SRPBCC family protein (Nocardiopsis): minibinder substitution notes

The target is an SRPBCC family protein from Nocardiopsis.

Target sequence: MIHNVHERVVAGTADEVWALLARLGSDDDPVWPKAGGITFRIPEGLRPGAPVLHGPMRYTVDEVEPGRRLSFHPPASRRSPLHRATHGFDLTPAGDGTRVRHTFTARGLRLHLMWALFLGRKHDTTLEALLDAVERGVATV

Starting binder, 64 residues: MEELLARIRRLLHHPDPESRHLARIALKAVREIRAVYRRTGKVSPHNRNILRVVEEIVAALERN

Predicted structure:
């Protein structure tokens, strides 16, 4: 099965990091990479159950724990290659800064093949760019 | 690579439609890797990982 982790220790408090992540999917989203060509929108705002529009994918916000955790439910459709995929962010103290960790965990033969072919590299590029934006964002506060 | 291709081709007749779909994707991927190998004499680390994953998937589909 797929277990993918991206993490970064950034020079900001958990509340400062959260101020950036809480704008994920908004009109003024400071962290989602624009260059990747795939949009990420949460039009109703960051709340449990809110719809997430991630390119062609549709799923929902799961947990919203300010300063600590943001997670997402898998797509409800069993036809989605992501039907058994969970992902989210965790914030933990790390010295004077904050460890920002994104975890993606998934099952399914179709997704595993797609991951090997191209999705894994695209995911890695996207998440590293997102973490770069978080790191830059806390440095300018 | 030829033995893996033969296994994939048999899975094109699998009773489950999703298994047949996955076999078609795998077949295309392995044929492309074989074509690159025939041109260059090489299998890149990326393509080697694809072959490993395809092997695992084919084995899983054969058990179904």
């Amino acid at each position: 099965m797929i277990h993918n982790v991206h993490e970064r220790v950034v020079a900001g408090t958990a509340d400062e990091v959260w101020a950036l992540l809480a704008r994920l999917g908004s009109d003024d989203d400071p962290v989602w990479p624009k260059a990747g060509g795939i949009t990420f929108r949460i039009p109703e705002g960051l709340r449990p159950g809110a719809p997430v529009l991630h390119g062609p994918m549709r799923y929902t916000v799961d947990e919203v724990e300010p300063g600590r955790r943001l997670s997402f439910h898998p797509p409800a459709s069993r036809r989605s290659p992501l039907h058994r995929a969970t992902h989210g962010f965790d914030l933990t103290p790390a010295g004077d800064g904050t460890r920002v960790r994104h975890t993606f965990t998934a099952r399914g033969l179709r997704l595993h093949l797609m991951w090997a072919l191209f999705l894994g590299r695209k995911h890695d590029t996207t998440l590293e760019a997102l973490l770069d934006a978080v790191e830059r964002g806390v440095a300018t506060v | 690579m030829e033995e893996l291709l033969a296994r994939i081709r048999r899975l094109l007749h699998h009773p489950d439609p999703e298994s047949r779909h996955l076999a078609r994707i795998a077949l295309k991927a392995v044929r492309e890797i074989r074509a690159v190998y025939r041109r260059t004499g090489k299998v890149s680390p990326h393509n080697r990982n694809i072959l490993r994953v395809v092997e695992e998937i084919v084995a899983a589909l054969e058990r179904n």

Every structure and every change in binding described here was computed, not measured.

1. The first candidate carries I50S. Ile50 sits on the binder's helix 3, where its side chain packs against the target's Ala116 and Leu117. The grip of the I50S variant on the target is predicted to loosen, so the starting design remains the current lead. Ser50 has no reliably modelled position against the target. A likely reason is polarity: a hydroxyl group replaces a greasy side chain that had been resting on two nonpolar residues.

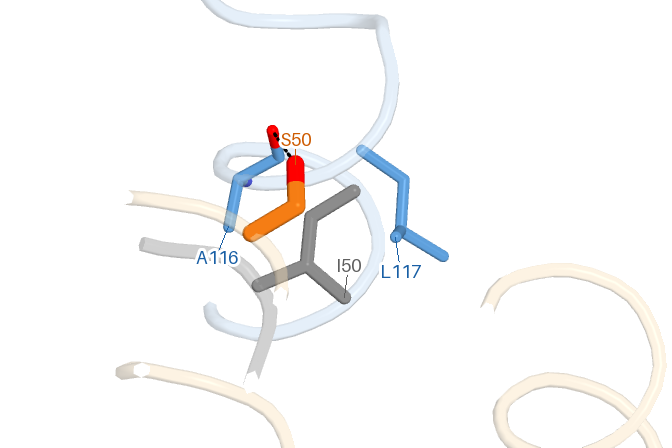
Close-up of I50S near the target's Ala116 and Leu117, with the old side chain in gray, the new one in orange and the target's residues in blue. Here and below, any dashes link polar atoms that lie close in one sampled model; the text follows the consensus of the predictions, so the two can differ.

2. The next candidate carries V54M, also on helix 3. Val54 only grazes the target's Leu113. The predicted binding call for V54M against the target is a loss, and the current lead stays. Met54 does pack against Leu113, and the binder's Glu18 picks up a salt bridge with the target's Arg110, while Ile50 lets go of Ala116. On balance these contacts don't explain the loss: the new side chain reaches more of the target, yet the candidate is ranked lower.

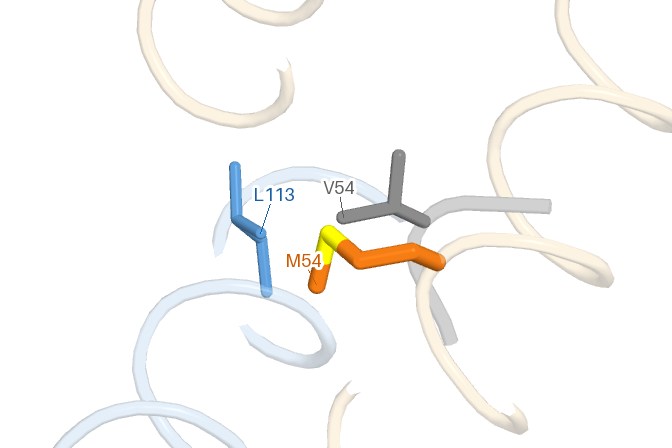
Close-up of V54M near the target's Leu113.

3. Here the substitution is H21I, on helix 2. His21 makes only slight contact with the target's Arg110. With H21I in place, the binder is predicted to outperform the current lead by a wide margin, and it becomes the new lead. Ile21 touches Arg110 as lightly as His21 did. The one recorded gain is elsewhere, where the binder's Val53 now packs against Leu113. That seems too little to account for so large a change, so the cause stays open.

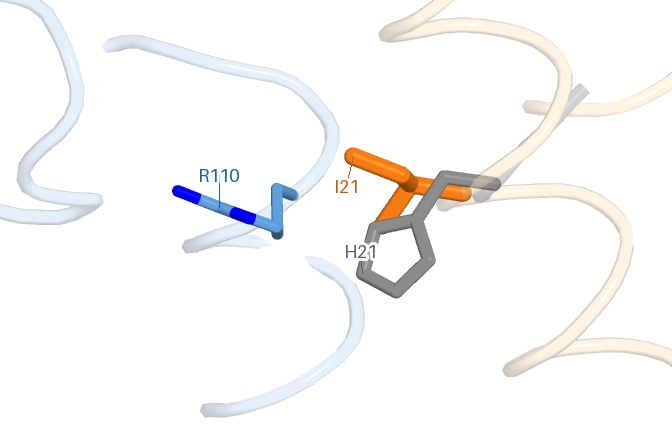
Close-up of H21I near the target's Arg110.

4. This candidate carries V53A. Val53, on helix 3, packs against the target's His112, Leu113 and Ala116. The grip of the V53A variant on the target is predicted to loosen greatly, and the H21I design stays in the lead. Ala53 only skims His112 and Ala116 and no longer reaches Leu113. Neighbors take up new contacts: Glu56 hydrogen-bonds to His112, Ile57 packs on His112, and Ala60 packs on Leu109. They don't appear to make up for the loss, probably because alanine is too small to fill valine's place.

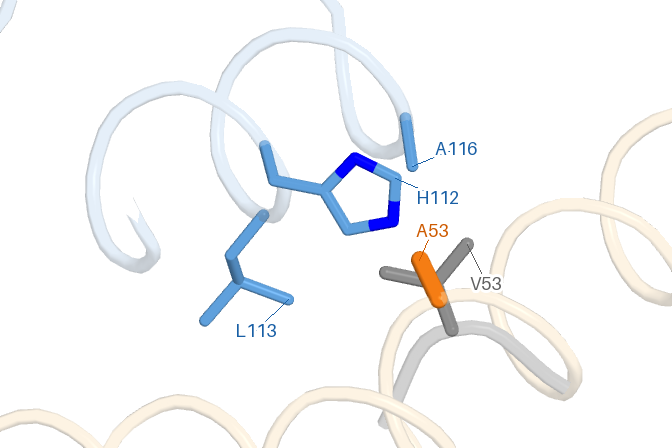
Close-up of V53A near the target's His112, Leu113 and Ala116.

5. Three substitutions arrive together: I21E + H46E + I50M. Ile21 brushes Arg110. His46, at the start of helix 3, packs against the target's Arg121, and its side chain hydrogen-bonds to the backbone of Leu117. Ile50 packs on Ala116 and Leu117. The predicted binding call for I21E + H46E + I50M against the target is a large loss, so the current lead is kept. None of the three new residues has a dependable modelled placement. Two glutamates near arginines might have been expected to help on charge alone, so the cause is unclear, and the trial can't say which substitution does the damage.

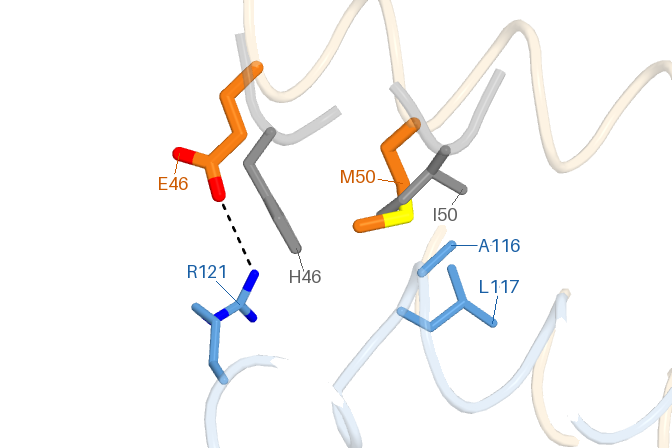
Close-up of I50M and H46E near the target's Ala116, Leu117 and Arg121.

6. The substitution is L61Q, near the end of helix 3. Leu61 lightly touches the target's Leu109. With L61Q in place, the binder is predicted to underperform the current lead by a wide margin, and the lead doesn't change. Gln61 still touches Leu109 lightly, and elsewhere Ile21 packs on Arg110 and Ala29 on Leu117. The contact list therefore looks no poorer. One plausible reason is that a polar amide is a bad match for the greasy side chain of Leu109.

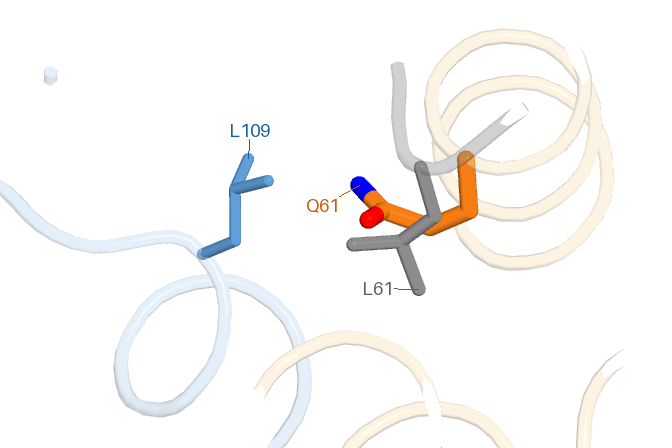
Close-up of L61Q near the target's Leu109.

7. This candidate carries I57M. Ile57, on helix 3, packs against the target's Leu113. The grip of the I57M variant on the target is predicted to loosen, and the current lead stays. Met57 keeps Leu113 and adds Leu109, while Val53 loses its packing on Leu113. Position 57 itself gains contact, so the contacts there don't explain the result.

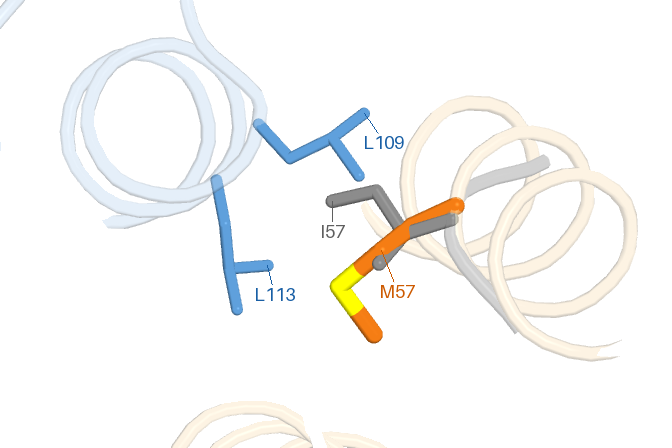
Close-up of I57M near the target's Leu109 and Leu113.

8. The substitution is L22I, on helix 2. Leu22 packs against the target's Leu109, Arg110 and Leu113. The predicted binding call for L22I against the target is a gain, and this design becomes the current lead, now with H21I and L22I. Ile22 holds Leu109 and Arg110 but gives up Leu113. Around it, Ala29 packs on Leu117 and Leu61 on Leu109, while Ile50 loses Ala116 and Val53 loses Leu113. Contacts are traded rather than simply added, so they offer no clear reason for the gain.

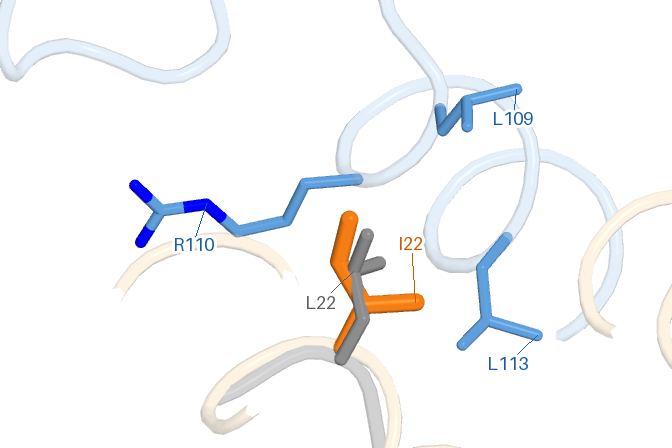
Close-up of L22I near the target's Leu109, Arg110 and Leu113.

9. K42E lies in the loop before helix 3. Lys42 has no lasting contact with the target. With K42E in place, the binder is predicted to match the current lead, which is kept. Glu42 has no lasting contact either. Reversing the charge seems to matter little at a position this detached from the interface.

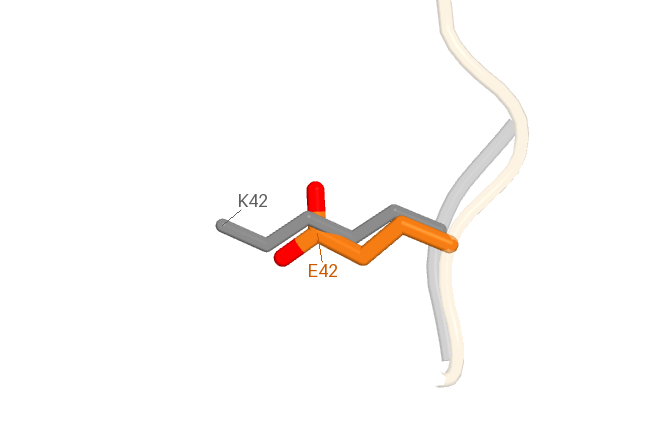
Close-up of K42E, with no target residue close enough to be drawn.

10. This candidate combines L4I + I22L + V53A. Leu4, on helix 1, has no steady contact with the target. Ile22 packs on Leu109 and Arg110, and Val53 on His112 and Ala116. The grip of the L4I + I22L + V53A variant on the target is predicted to loosen greatly, and the current lead stays. Ile4 still makes no steady contact, Leu22 packs on the same two residues as Ile22, and Ala53 only skims His112 and Ala116. Glu56 gains a hydrogen bond to His112 and Ala60 packs on Leu109, but Ile25 loses Arg110, Ala29 loses Leu117 and Ile57 loses Leu109. V53A was also a large predicted loss by itself in an earlier lead, which makes it a suspect, though this trial doesn't separate the three.

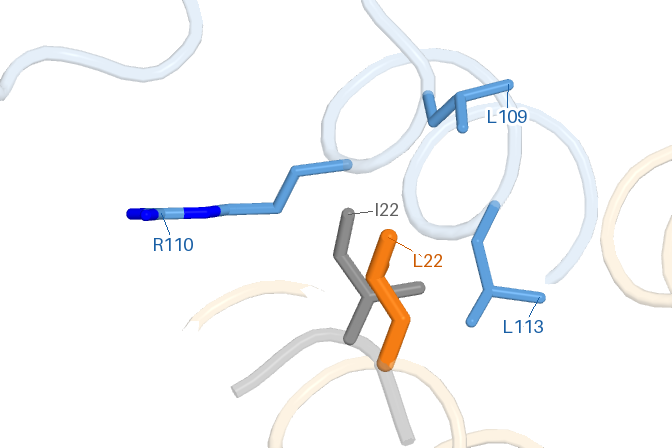
Close-up of I22L near the target's Leu109, Arg110 and Leu113.

11. The substitution is E18L, at the start of helix 2. Glu18 forms a salt bridge with the target's Arg110. The predicted binding call for E18L against the target is a large loss, and the current lead stays. Leu18 has no trustworthy modelled position. The likely reason is charge: leucine can't pair with a positively charged arginine.

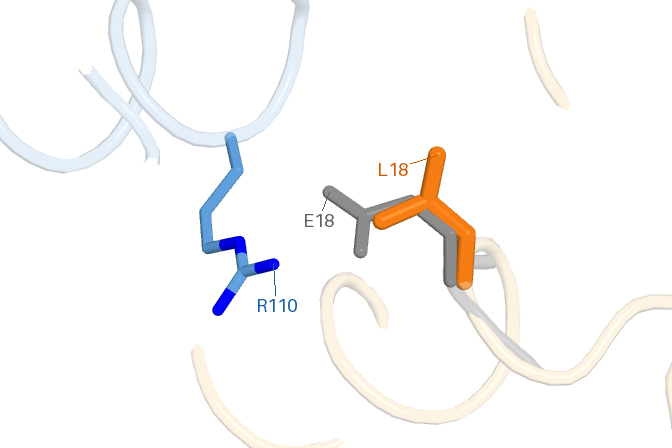
Close-up of E18L near the target's Arg110, with the variant laid onto the earlier design's pose.

12. I50R returns to helix 3, where Ile50 now packs on the target's Leu117. With I50R in place, the binder is predicted to underperform the current lead by a wide margin, and the lead is unchanged. Arg50 can't be placed against the target with any confidence. A positive charge probably suits poorly a spot where a nonpolar side chain had met a leucine.

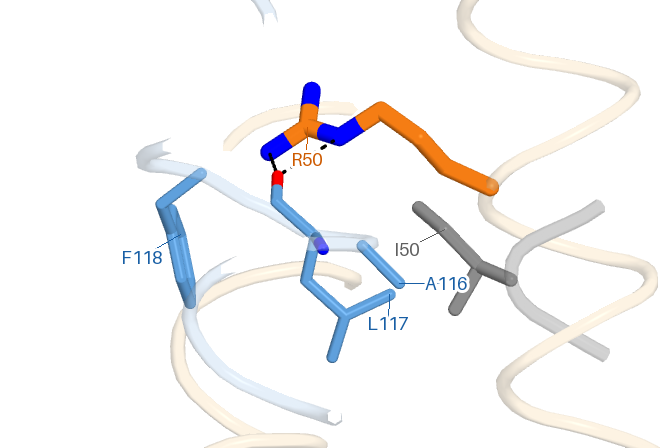
Close-up of I50R near the target's Ala116, Leu117 and Phe118.

13. Another trio follows: I25S + H46D + V53L. Ile25, on helix 2, packs on Arg110 and Leu113. His46 packs on Arg121, and its side chain hydrogen-bonds to Arg121 and to the backbone of Leu117. Val53 packs on His112 and Ala116. The grip of the I25S + H46D + V53L variant on the target is predicted to loosen greatly, so the current lead stays. None of the three new residues is placed reliably. All three positions had been in contact with the target, and the blame can't be divided among them.

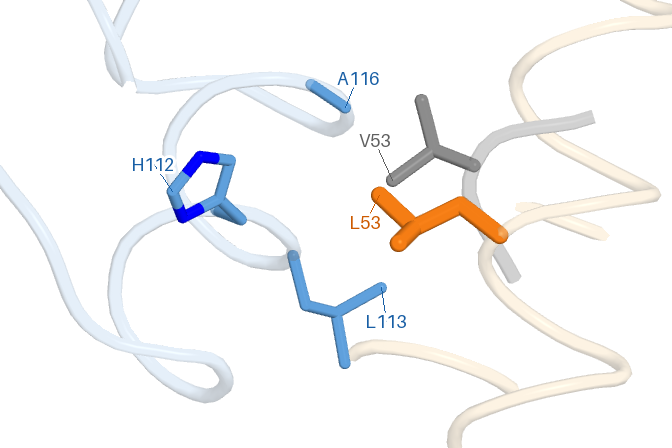
Close-up of V53L near the target's His112, Leu113 and Ala116.

14. This candidate carries H46L + V54I + I57V, all on helix 3. His46 has the packing and hydrogen bonds just described, Val54 grazes Leu113, and Ile57 packs on Leu109, His112 and Leu113. The predicted binding call for H46L + V54I + I57V against the target is a gain, and the design becomes the current lead. Leu46 keeps its packing on Arg121 but loses both hydrogen bonds. Ile54 now packs on Leu113, Val57 keeps only Leu109, and Ala60 packs on Leu109 as well. Ile54 may be taking over at Leu113 as Val57 withdraws, but the gain belongs to the set, not to any one member.

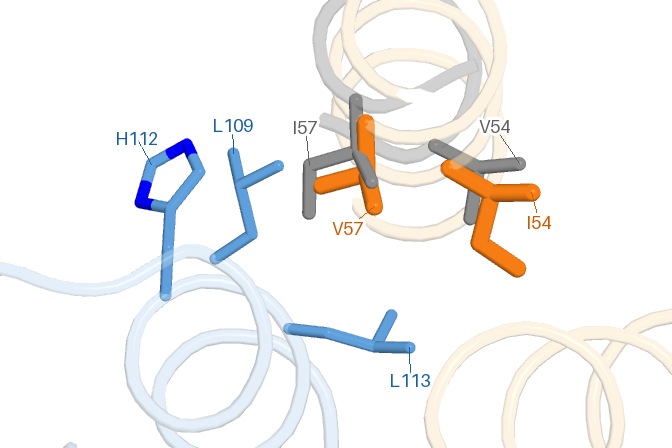
Close-up of I57V and V54I near the target's Leu109, His112 and Leu113.

15. The substitution is A26K, on helix 2. Ala26 just touches the target's Leu113. With A26K in place, the binder is predicted to underperform the current lead by a wide margin, and the lead stays. Lys26 has no dependable modelled placement. A long, charged side chain is probably a poor replacement for a small one beside a leucine.

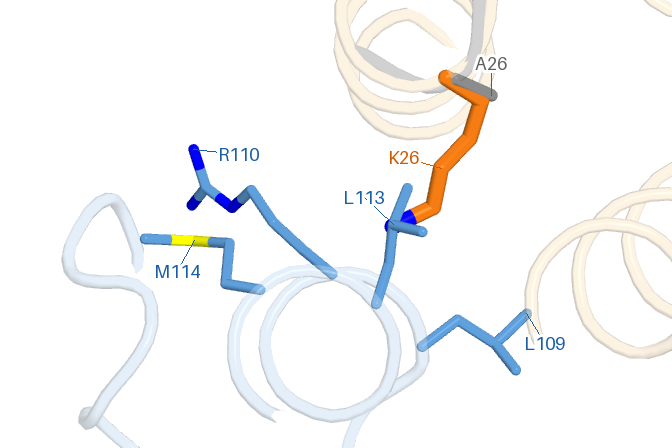
Close-up of A26K near the target's Leu109, Arg110, Leu113 and Met114, with the variant laid onto the earlier design's pose.

16. E18Q tests the salt bridge between Glu18 and the target's Arg110 again. The grip of the E18Q variant on the target is predicted to loosen, and the current lead is kept. Gln18 only brushes Arg110, and Ile25 loses its packing there too. Glutamine is close to glutamate in size but carries no charge, which again points to the negative charge as the useful feature.

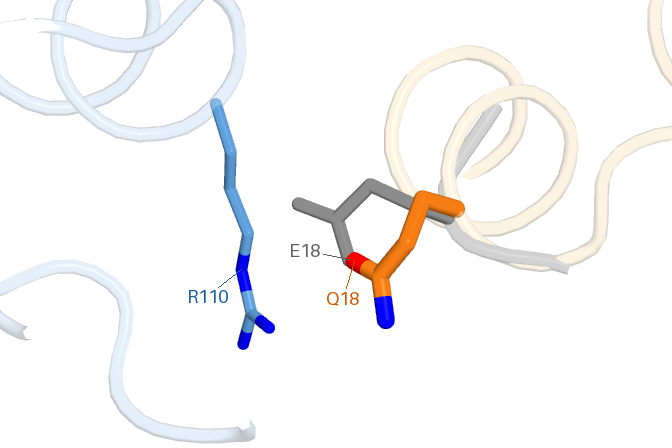
Close-up of E18Q near the target's Arg110.

17. The substitution is L61I. Leu61 now packs on the target's Leu109. The predicted binding call for L61I against the target is no change, and the current lead stays. Ile61 touches Leu109 only lightly. The side chain remains nonpolar and similar in size, which may be why so little changes.

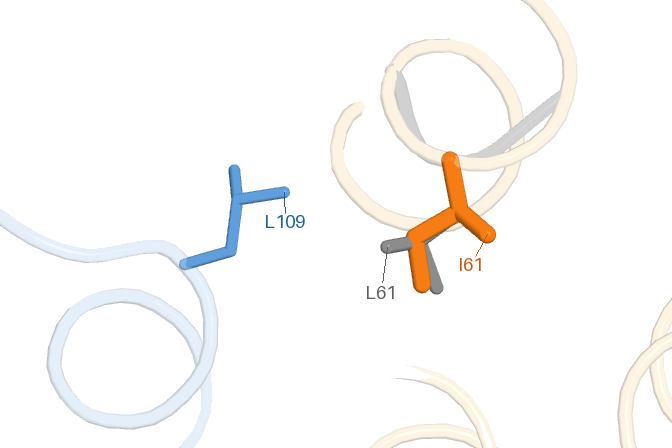
Close-up of L61I near the target's Leu109.

18. I50A trims the side chain that packs on the target's Leu117. With I50A in place, the binder is predicted to match the current lead, which is kept. Ala50 merely touches Leu117, and Ile54 loses its packing on Leu113. Contact shrinks without a predicted cost, so staying nonpolar may matter more here than bulk.

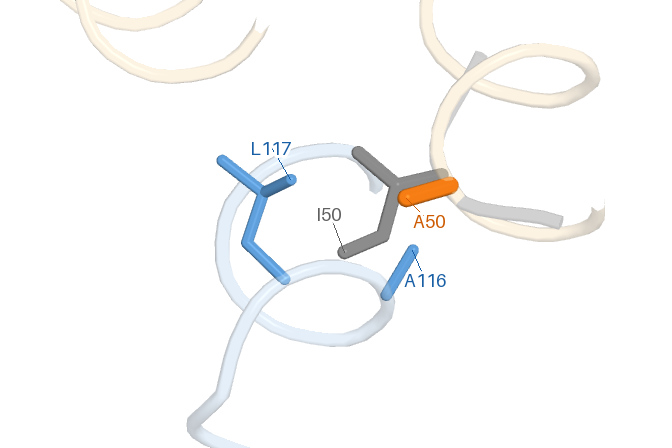
Close-up of I50A near the target's Ala116 and Leu117.

19. L61K puts a charge where Leu61 packs on the target's Leu109. The grip of the L61K variant on the target is predicted to loosen, and the current lead stays. Lys61 still packs on Leu109, so lost contact isn't the explanation. The positive charge beside a greasy residue may be.

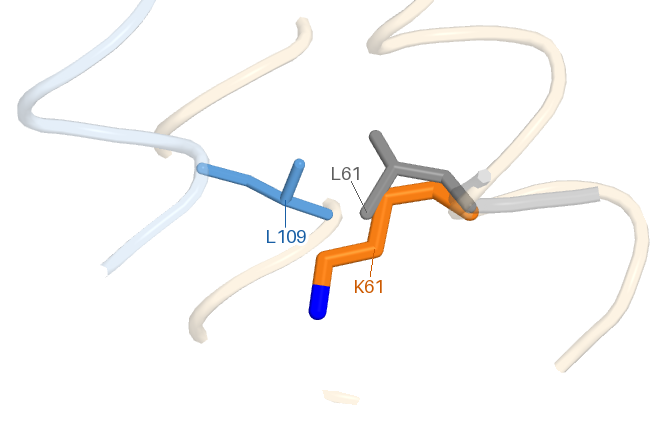
Close-up of L61K near the target's Leu109.

The best design overall is the candidate from trial 14, which carries H21I + L22I + H46L + V54I + I57V relative to the start and is predicted to bind far better than it.

Final binder: MEELLARIRRLLHHPDPESRIIARIALKAVREIRAVYRRTGKVSPLNRNILRVIEEVVAALERN

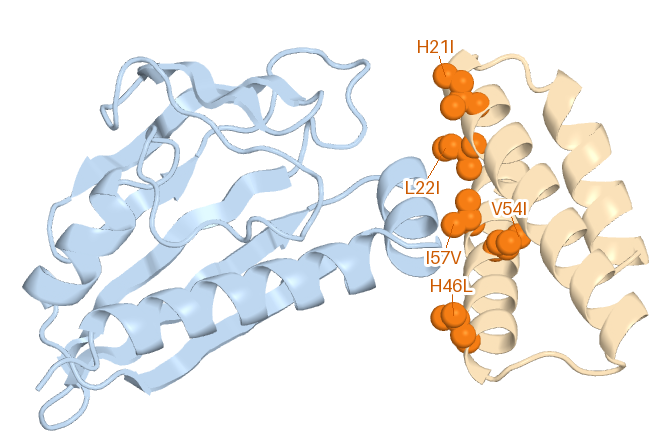
The whole final complex, with the target in pale blue, the binder in pale orange and the side chains that differ from the start as orange spheres.

What this target wants from a binder, as far as the predictions go, is a mostly nonpolar face built from helices 2 and 3, lying along the target's helical stretch from Leu109 to Arg121, with one negative charge at its edge. That charge is Glu18, facing Arg110; both neutral replacements are predicted to weaken binding. On helix 2, the predictions favor isoleucine at 21 and 22, and a small residue rather than lysine at 26. Ile25 packs on Arg110 and Leu113, but its replacement was tried only in company, so its own weight is unknown.

On helix 3, position 53 favors valine over alanine, next to His112 and Ala116. Position 50 tolerates isoleucine or alanine but not serine or arginine. Position 61, by Leu109, accepts leucine or isoleucine and disfavors glutamine and lysine. Methionine is disfavored at 54 and 57, whereas Ile54 and Val57 belong to the favored trio with Leu46, whose separate shares are unknown. What to avoid, then, is polar or charged side chains against Leu109, Leu113 and Leu117. More contact is not a reliable guide either, since some candidates gain contacts and are still predicted to bind less well.